The target is a DUF4440 domain-containing protein from Bradyrhizobium, with the sequence: MTLVSPVRAQDLKSEVEKIGAAYTDCIAKHDGACVASLYSKDGIQVNVVGVVETDLKAAYEANFKAGEDGIAVKVNYAQPLGNDMAMAAGDVDVTFNVEPKLRPLFWSAVYVKEGGQWKIRMLTAGIKPPPPKEAMADKK

The starting design is a helical minibinder of 82 residues: SIEILEELLEALDEIKDADDDEEFDYILDKLKKLAEKLDEGKEKLLRQLEVMEANKHSPGADVIWMFVRRFVEERKAEEEAR

Predicted starting complex, target first:
Amino acid sequence: MTLVSPVRAQDLKSEVEKIGAAYTDCIAKHDGACVASLYSKDGIQVNVVGVVETDLKAAYEANFKAGEDGIAVKVNYAQPLGNDMAMAAGDVDVTFNVEPKLRPLFWSAVYVKEGGQWKIRMLTAGIKPPPPKEAMADKK
Amino acid sequence: SIEILEELLEALDEIKDADDDEEFDYILDKLKKLAEKLDEGKEKLLRQLEVMEANKHSPGADVIWMFVRRFVEERKAEEEAR
Repeated sequence: MTLVSPVRAQDLKSEVEKIGAAYTDCIAKHDGACVASLYSKDGIQVNVVGVVETDLKAAYEANFKAGEDGIAVKVNYAQPLGNDMAMAAGDVDVTFNVEPKLRPLFWSAVYVKEGGQWKIRMLTAGIKPPPPKEAMADKK
Repeated sequence: SIEILEELLEALDEIKDADDDEEFDYILDKLKKLAEKLDEGKEKLLRQLEVMEANKHSPGADVIWMFVRRFVEERKAEEEAR
């Protein structure tokens, strides 16, 4: 008898990377409905100031109006939580339509299967910490 | 009131262009004082201003600024709709 044990974490990382690519494309198109479609029905986003966004189309449209122009997503970690849930984390660089510098953040997410497809149940964006206190001492 | 929210937006635009920590801290204090005058959203805005203060040297500081400004604009739009 031969047992085939799929590599769940690697397969999941590939699925998370596909979602990340679709998300990036939606952002580049400035299409809030496109971004919202990647979330599950009850999906939420927690932004960098701790506000929970539930009207995802409106939230992303407001971000584009405020100047968000594009992102680049990196998946650093992905782990299944059974058959129908998963978690992931990584980095994201944000660009605005003015000042073309990259703004590095980190992210984490919980995913669920909805209709056989992986969807974002919760996406949290985080600010990378300020430099250590020794570096902060010269800000005077 | 709408006037306080407009003053907040002006100060948010000023703090984005602050040249040094002294100017940043001066404008942030102005933002905090204006936020204390709000009837609705005061505590939420003050907490967000604390996030901005704590992360003023973070490479992501502009993203914090954007979300704080969005919060104030949304509060202003809500007041205008009343």

The site on the target combines nonpolar residues in strands and loops (Val48, Val49, Phe96, Pro104, Leu105 and Ile127) with a helix bearing Ala59, Ala62, Asn63 and Ala66. Its charged residues include Glu53, Glu99, Lys101, Arg103 and Lys128. The binder meets this surface with its third and fourth helices and the loop between them. All structures and outcomes described here are computed, and none rests on a binding measurement. Each mutant is made from the best design so far and compared with it.

## Mutant 1: K44A + G60A

The pair K44A + G60A leaves the ranking essentially unchanged, and the starting design stays. Binder position 44, in helix 3, has no steady target contact as lysine or alanine. In the binder's loop, Gly60 only grazes target Pro104, Leu105 and Ile127, whereas Ala60 rests against target Arg103. Binder Ser58 meanwhile loses its hydrogen bond to the backbone of target Lys128. The gain and loss may cancel, or both may matter little.

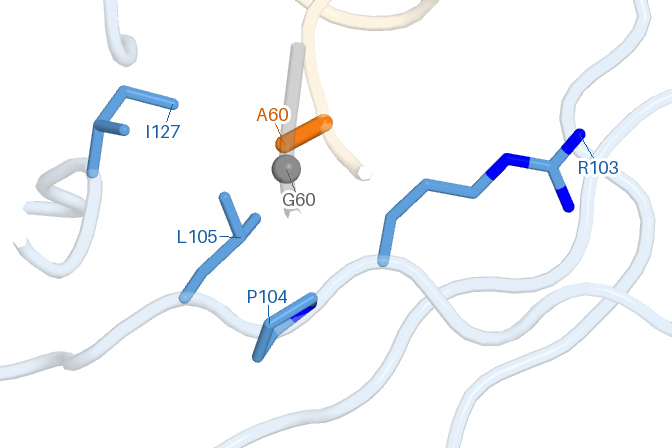
The G60A replacement, with the old residue in gray, the new one in orange and target Arg103, Pro104, Leu105 and Ile127 in blue. These views use one predicted model apiece and draw its polar contacts as dashes; a bond that most other predictions lack is treated as absent in the text.

## Mutant 2: V63I

The V63I mutant ranks lower and is not kept. Binder Val63, in helix 4, sits among target Val48, Phe96, Arg103 and Leu105. Isoleucine exchanges Val48 for target Val94, and binder Met66 loses contact with target Asn63. The added carbon may be enough to shift how the helix sits.

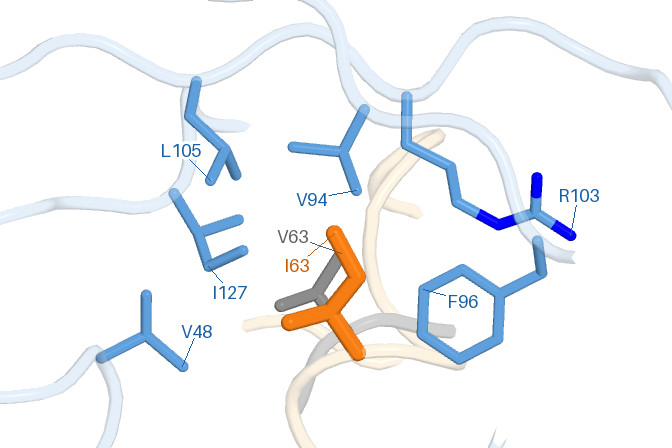
V63I among target Val48, Val94, Phe96, Arg103 and Leu105.

## Mutant 3: K16E + V63I

For K16E + V63I the predicted effect is negative. Binder Lys16, in helix 1, brushes target Glu99, while Glu16 has no steady partner. Binder Ile63 again trades target Val48 for Val94. Since V63I is unfavorable alone, it could account for the result without any cost from the charge reversal.

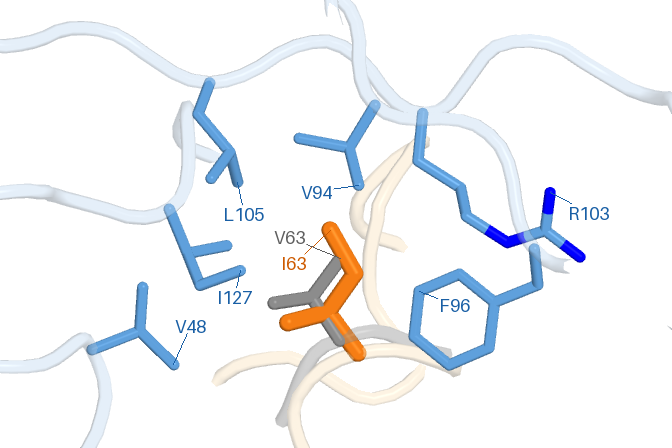
V63I in the double mutant, beside target Val48, Val94, Phe96 and Leu105.

## Mutant 4: S58Y

S58Y is inferior by the score. In the binder's loop, the hydrogen bond from Ser58 to the target backbone gives way to a ring lying along target Ile127, Lys128 and Pro130. Binder Arg70 gains contact with target Ala59, but binder Asp62 loses its salt bridge to target Lys101, and binder Glu74 approaches the like-charged target Glu53. These distant changes suggest that the bulky ring displaces the binder.

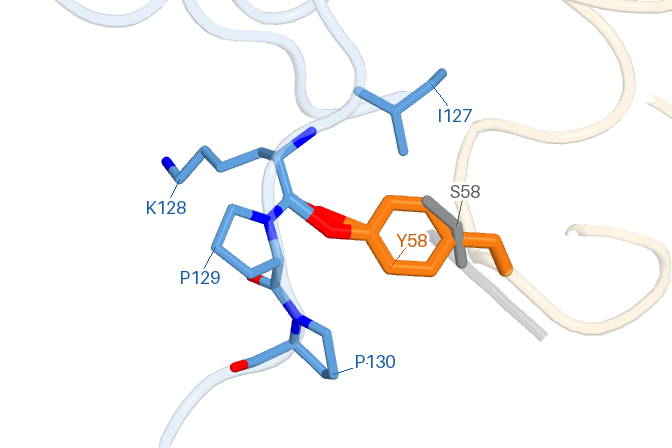
S58Y beside target Ile127, Lys128, Pro129 and Pro130.

## Mutant 5: I64L

With I64L the design ranks about level, so the replacement is not adopted. Binder Ile64, in helix 4, leans on target Ile127. Leucine, an isomer that branches farther from the backbone, keeps this contact and also reaches target Val48, to no evident advantage.

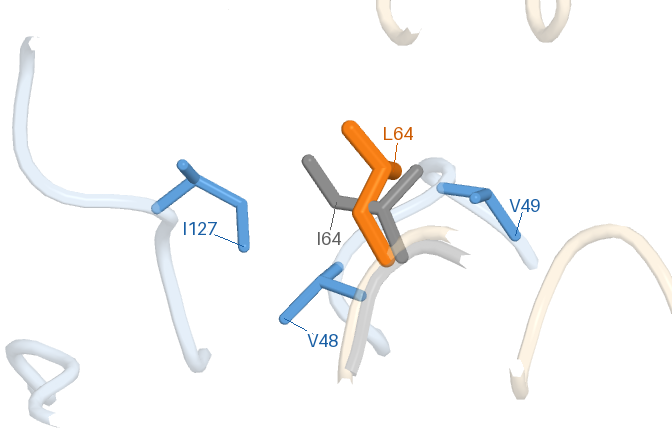
I64L with target Val48, Val49 and Ile127.

## Mutant 6: S58H

The replacement S58H has a negative predicted effect. Histidine preserves the hydrogen bond to the backbone of target Lys128 and touches target Pro104, Ile127 and Pro130. However, binder Asn55 leaves target Ile127, and binder Glu74 again nears target Glu53. Because the hydrogen bond survives, bulk is the likelier problem shared by histidine and tyrosine here.

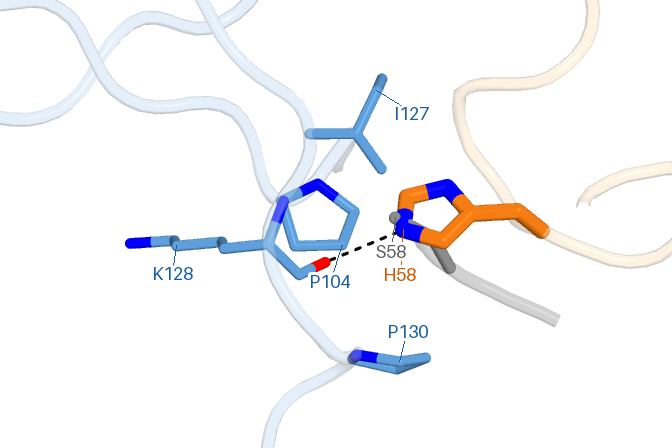
S58H near target Pro104, Ile127, Lys128 and Pro130.

## Mutant 7: Q48L + S58Y

Q48L + S58Y ranks lower than the starting design. Binder position 48, in helix 3, contacts target Val49 as either glutamine or leucine. Binder Tyr58 gives up the serine's hydrogen bond and lies against target Ile127, Lys128 and Pro129. Binder Pro59 reaches target Pro130, and binder Lys16 comes near the similarly positive target Arg103. The result resembles that of S58Y alone, which leucine does not rescue.

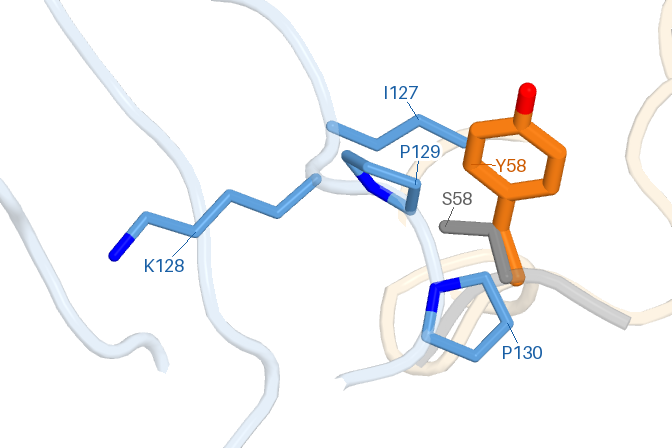
S58Y in the double mutant, with target Ile127, Lys128, Pro129 and Pro130.

## Mutant 8: D62W

By the score, D62W is inferior. Binder Asp62, near the start of helix 4, forms salt bridges with target Lys101 and Arg103, although it also lies close to target Glu99. Tryptophan replaces these charge interactions with packing against target Val98, Glu99 and Arg103. The salt bridges appear to be worth more than the added surface and the relief of repulsion.

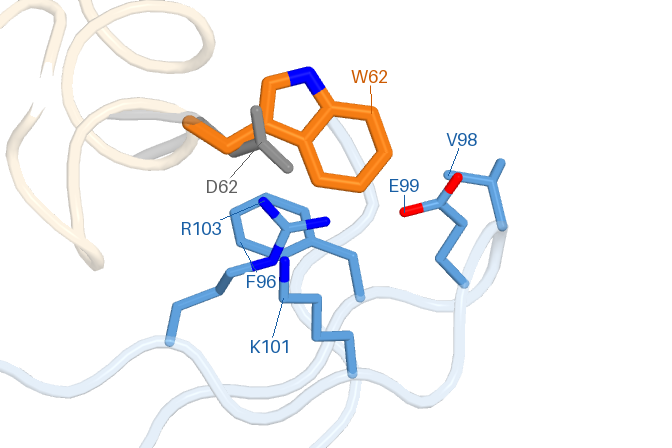
D62W facing target Val98, Glu99, Lys101 and Arg103.

## Mutant 9: V63F

The predicted effect of V63F is negative. The ring keeps target Val48, Phe96 and Leu105 as neighbors and gains Val94, but loses Arg103. Elsewhere, binder Asn55, Ser58 and Asp62 lose their links to target Ile127, Lys128 and Lys101, respectively. As with isoleucine, a larger side chain seems to fit only at the expense of surrounding contacts.

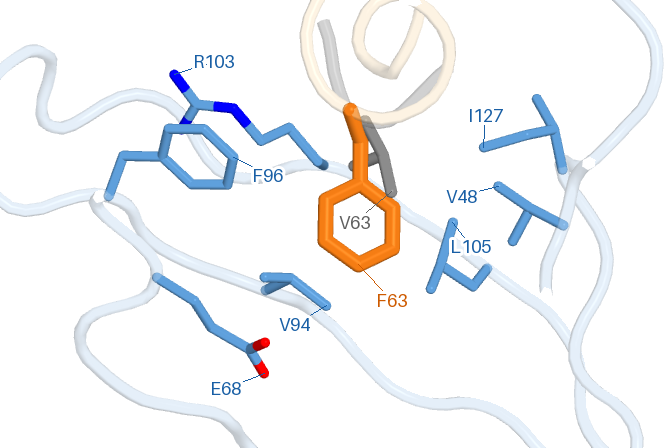
V63F among target Val48, Val94, Phe96, Arg103 and Leu105.

## Mutant 10: I64V

I64V ranks higher and becomes the best design so far. Binder Val64 rests on target Ile127 just as isoleucine does, so the contacts do not explain the improvement. One possibility is that a side chain shorter by a carbon lets helix 4 settle more comfortably, which would fit the neutral result for leucine.

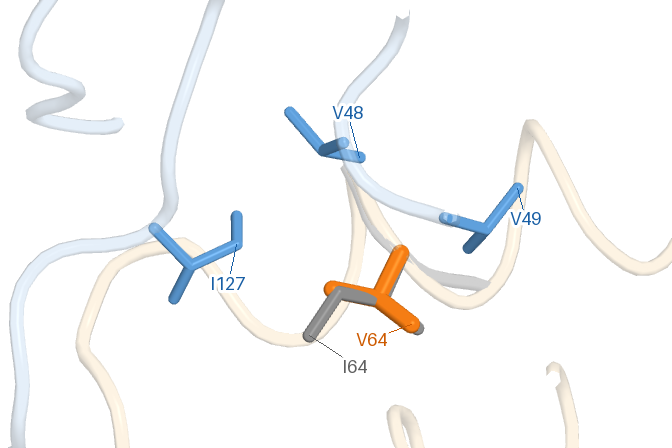
I64V with target Val48, Val49 and Ile127.

## Mutant 11: A61V

Added to the Val64 design, A61V lowers the ranking. Binder position 61, in helix 4, makes no steady target contact before or after, and the only change is that binder Val63 picks up target Val48. The interface offers no clear explanation; valine's weaker preference for helices than alanine's may contribute.

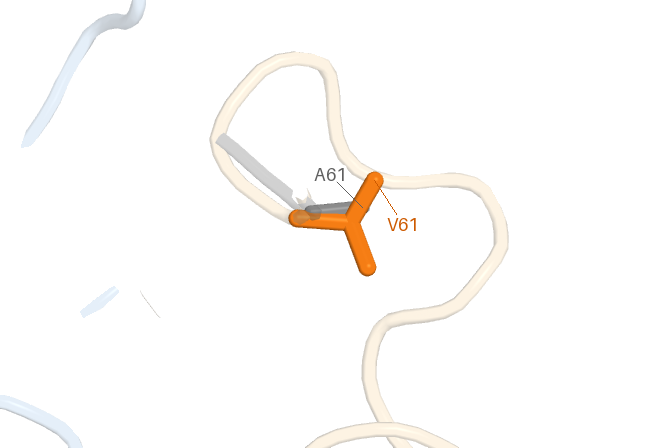
A61V, with no target residue close enough to be drawn.

## Mutant 12: P59R + V63A

The mutant P59R + V63A ranks far lower. In the best design so far, binder Pro59 lies against target Pro104 and Pro131, and binder Val63 against target Phe96, Arg103 and Leu105. The mutant cannot be placed reliably on the target, so its contacts are unknown. Removing proline may loosen the loop, and alanine may leave a cavity, but the effects cannot be separated.

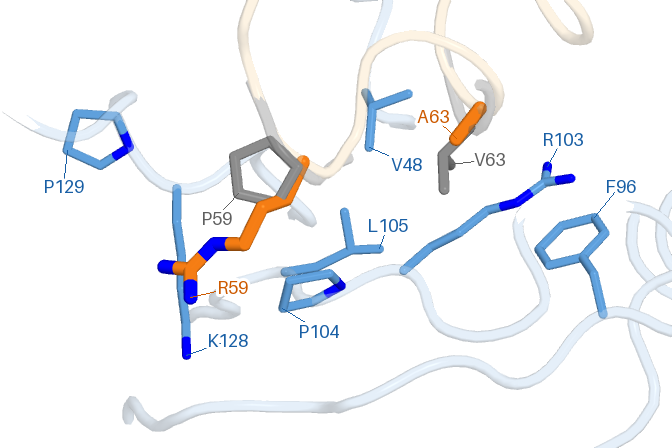
P59R + V63A with target Phe96, Arg103, Pro104 and Leu105.

## Mutant 13: N55Y

N55Y is inferior to the best design so far by the score. Binder Asn55, in helix 3, touches target Ile127, and tyrosine extends the contact to target Lys128 and Pro129. This does not explain the decline, although it echoes position 58, where rings laid along the same target segment also rank lower.

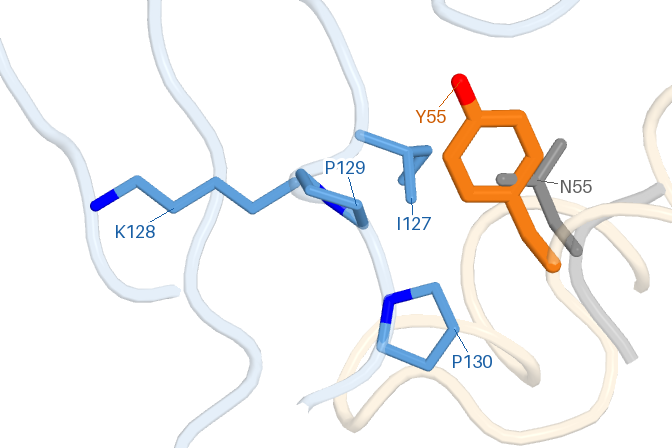
N55Y alongside target Ile127, Lys128, Pro129 and Pro130.

## Mutant 14: R70Q

R70Q has a strongly negative predicted effect. Binder Arg70, in helix 4, forms a salt bridge with target Glu53, hydrogen-bonds to target Asn63 and the backbone of Ala59, and lies over target Ala62. The shorter, neutral glutamine manages only a hydrogen bond to Glu53 and the Ala62 contact. Binder Glu74 also approaches target Glu53, and binder Ser58 loses its bond to the target backbone. Arginine's charge and reach probably anchor this end of the interface.

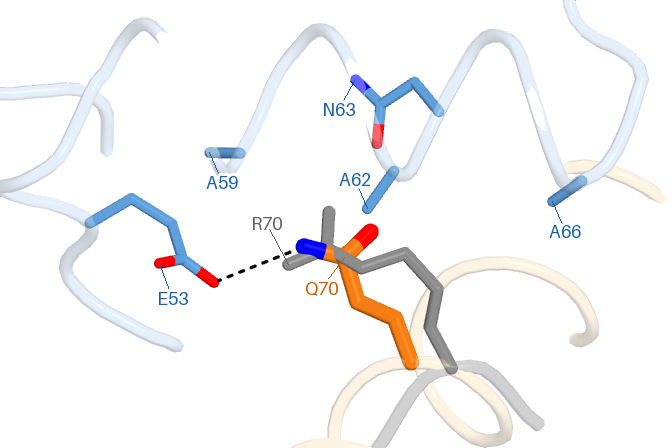
R70Q opposite target Glu53, Ala59, Ala62 and Asn63.

## Mutant 15: G60A + F67Y

G60A + F67Y is superior by the score, and both replacements are carried forward with I64V. Binder Tyr67, in helix 4, keeps the phenylalanine's contacts with target Asn47, Val48, Val49 and Asn63 while adding a hydrogen bond to Asn63. Binder Ala60 settles against target Arg103 and Ile127, and the backbone of binder Pro59 bonds to target Lys101. Binder Ser58 loses its hydrogen bond, and binder Val63 parts from target Leu105. The neutral result of G60A alongside K44A points toward the tyrosine hydroxyl, but neither replacement is tested alone.

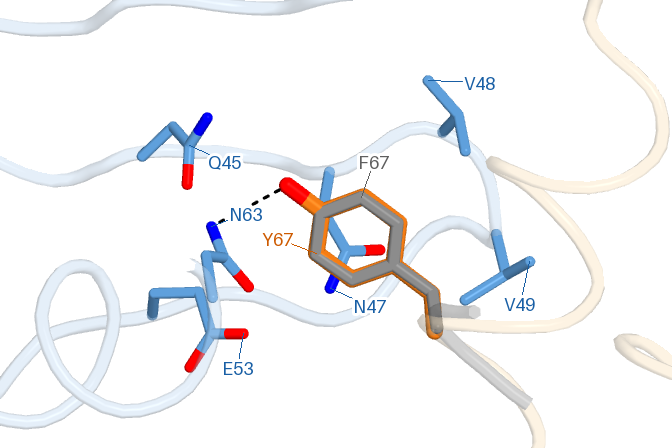
F67Y among target Asn47, Val48, Val49 and Asn63.

## Mutant 16: A60Q + Y67K

With A60Q + Y67K the design ranks much lower. Binder Gln60 extends its contacts to target Pro104 and Leu105 and bonds to the Pro104 backbone. Binder Lys67 still hydrogen-bonds to target Asn63 but no longer packs against it or target Val48. The bonds from binder Pro59 to target Lys101 and from binder Arg70 to target Asn63 disappear. Loss of the ring is a plausible cause, though the larger loop residue may share the blame.

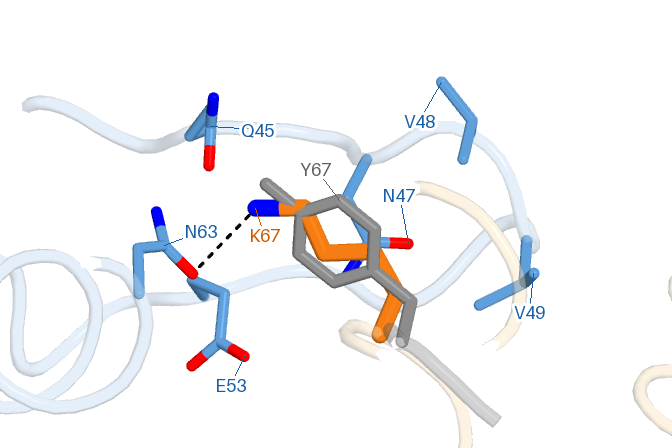
Y67K with target Asn47, Val48, Val49 and Asn63.

## Mutant 17: Q48M + D62P

The predicted effect of Q48M + D62P is large and negative. Binder Met48 stays on target Val49, although binder Val51 loses that contact. Binder Pro62 touches target Arg103 but lacks the aspartate's salt bridge to it and its contact with target Phe96. The backbone bond of binder Pro59 moves from target Lys101 to Arg103, which binder Ala60 no longer touches. Proline may therefore reshape the adjoining loop as well as remove a useful charge.

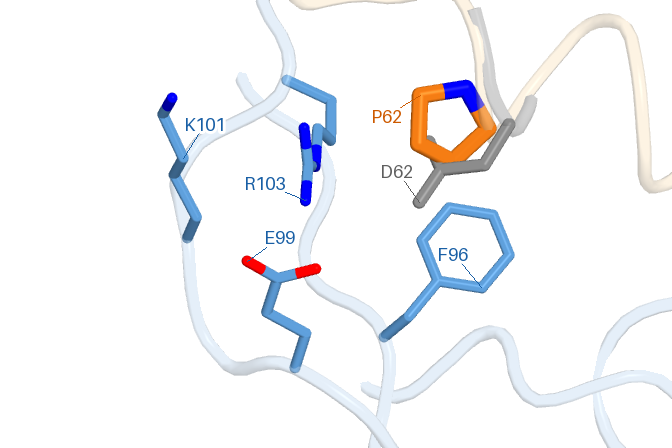
D62P near target Phe96, Glu99, Lys101 and Arg103.

## Mutant 18: D62P + Y67H

D62P + Y67H ranks lower. Binder Pro62 again lacks the salt bridge, with the same changes in the loop. Binder His67 keeps a ring against target Asn47, Val48 and Val49, but leaves target Asn63 and bonds to Asn47 instead; binder Val63 gains target Val48. The decline is smaller than for Q48M + D62P, suggesting that the accompanying replacement matters as well as the proline.

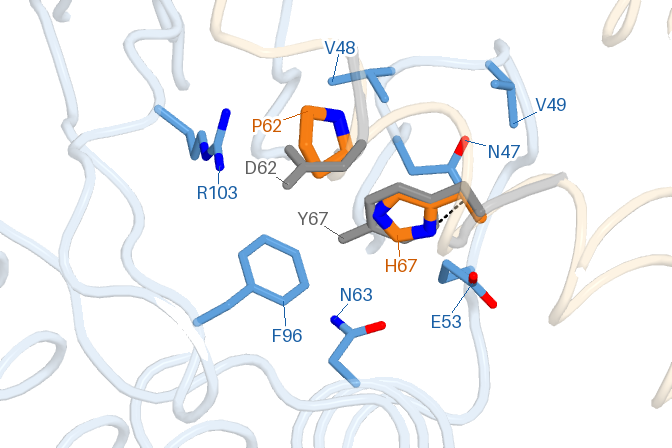
D62P + Y67H with target Asn47, Val48, Val49, Asn63, Phe96 and Arg103.

## Mutant 19: Q48L + R70K

By the score, Q48L + R70K is far inferior. Binder Leu48 remains against target Val49, while binder Val51 loses it. Binder Lys70 retains the salt bridge to target Glu53, the hydrogen bond to Asn63 and the contact with Ala62, and adds a bond to the backbone of target Ala59. These contacts hardly explain so large a drop. Lysine may imitate arginine's broad, flat charged group poorly, but Leu48 could also contribute.

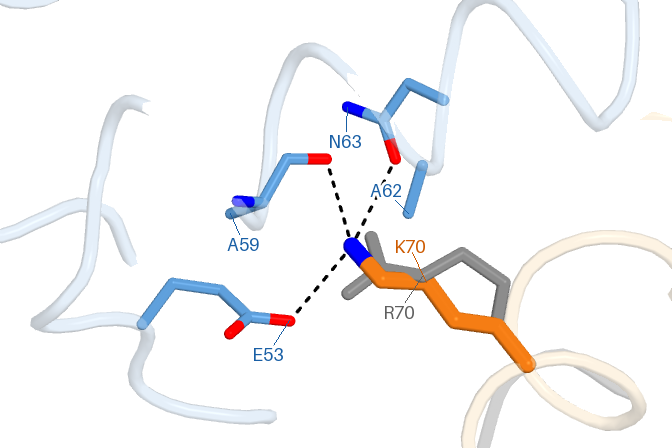
R70K facing target Glu53, Ala59, Ala62 and Asn63.

## The final design and what the target favors

The best design overall carries G60A + I64V + F67Y: SIEILEELLEALDEIKDADDDEEFDYILDKLKKLAEKLDEGKEKLLRQLEVMEANKHSPAADVVWMYVRRFVEERKAEEEAR

It ranks far higher than the starting design, and its interface is predicted with confidence.

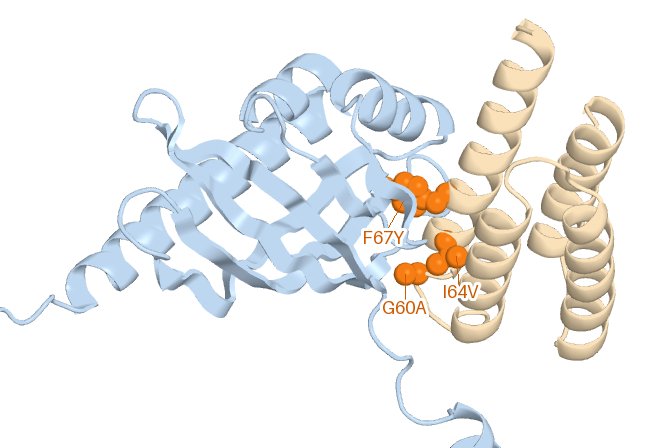
The whole final complex, with the target in pale blue, the binder in pale orange and the side chains that differ from the start as orange spheres.

Helix 4 of the binder carries most of the modelled interface, and the predictions favor a charged residue on either side of its nonpolar center. Asp62 pairs with target Arg103, and Arg70 links target Glu53 and Asn63; every mutant that replaces either ranks lower. Between them, binder Val63 and Met66 cover target Phe96, while binder Val64 meets target Ile127. Valine is the preferred side chain among those tried at positions 63 and 64. At position 67 the predictions favor an aromatic ring over target Asn47, Val48 and Val49. The best result comes with tyrosine, which also bonds to target Asn63, together with alanine at loop position 60.

At the edges, the predictions favor keeping binder Gln48 against target Val49, binder Pro59 against target Pro104, and alanine at position 61. They disfavor rings at binder positions 55 and 58, isoleucine or phenylalanine at 63, and loss of the charge at 62 or 70. Several larger side chains touch more of the target yet rank lower, so this site appears to reward close fit and matched polar groups more than added bulk.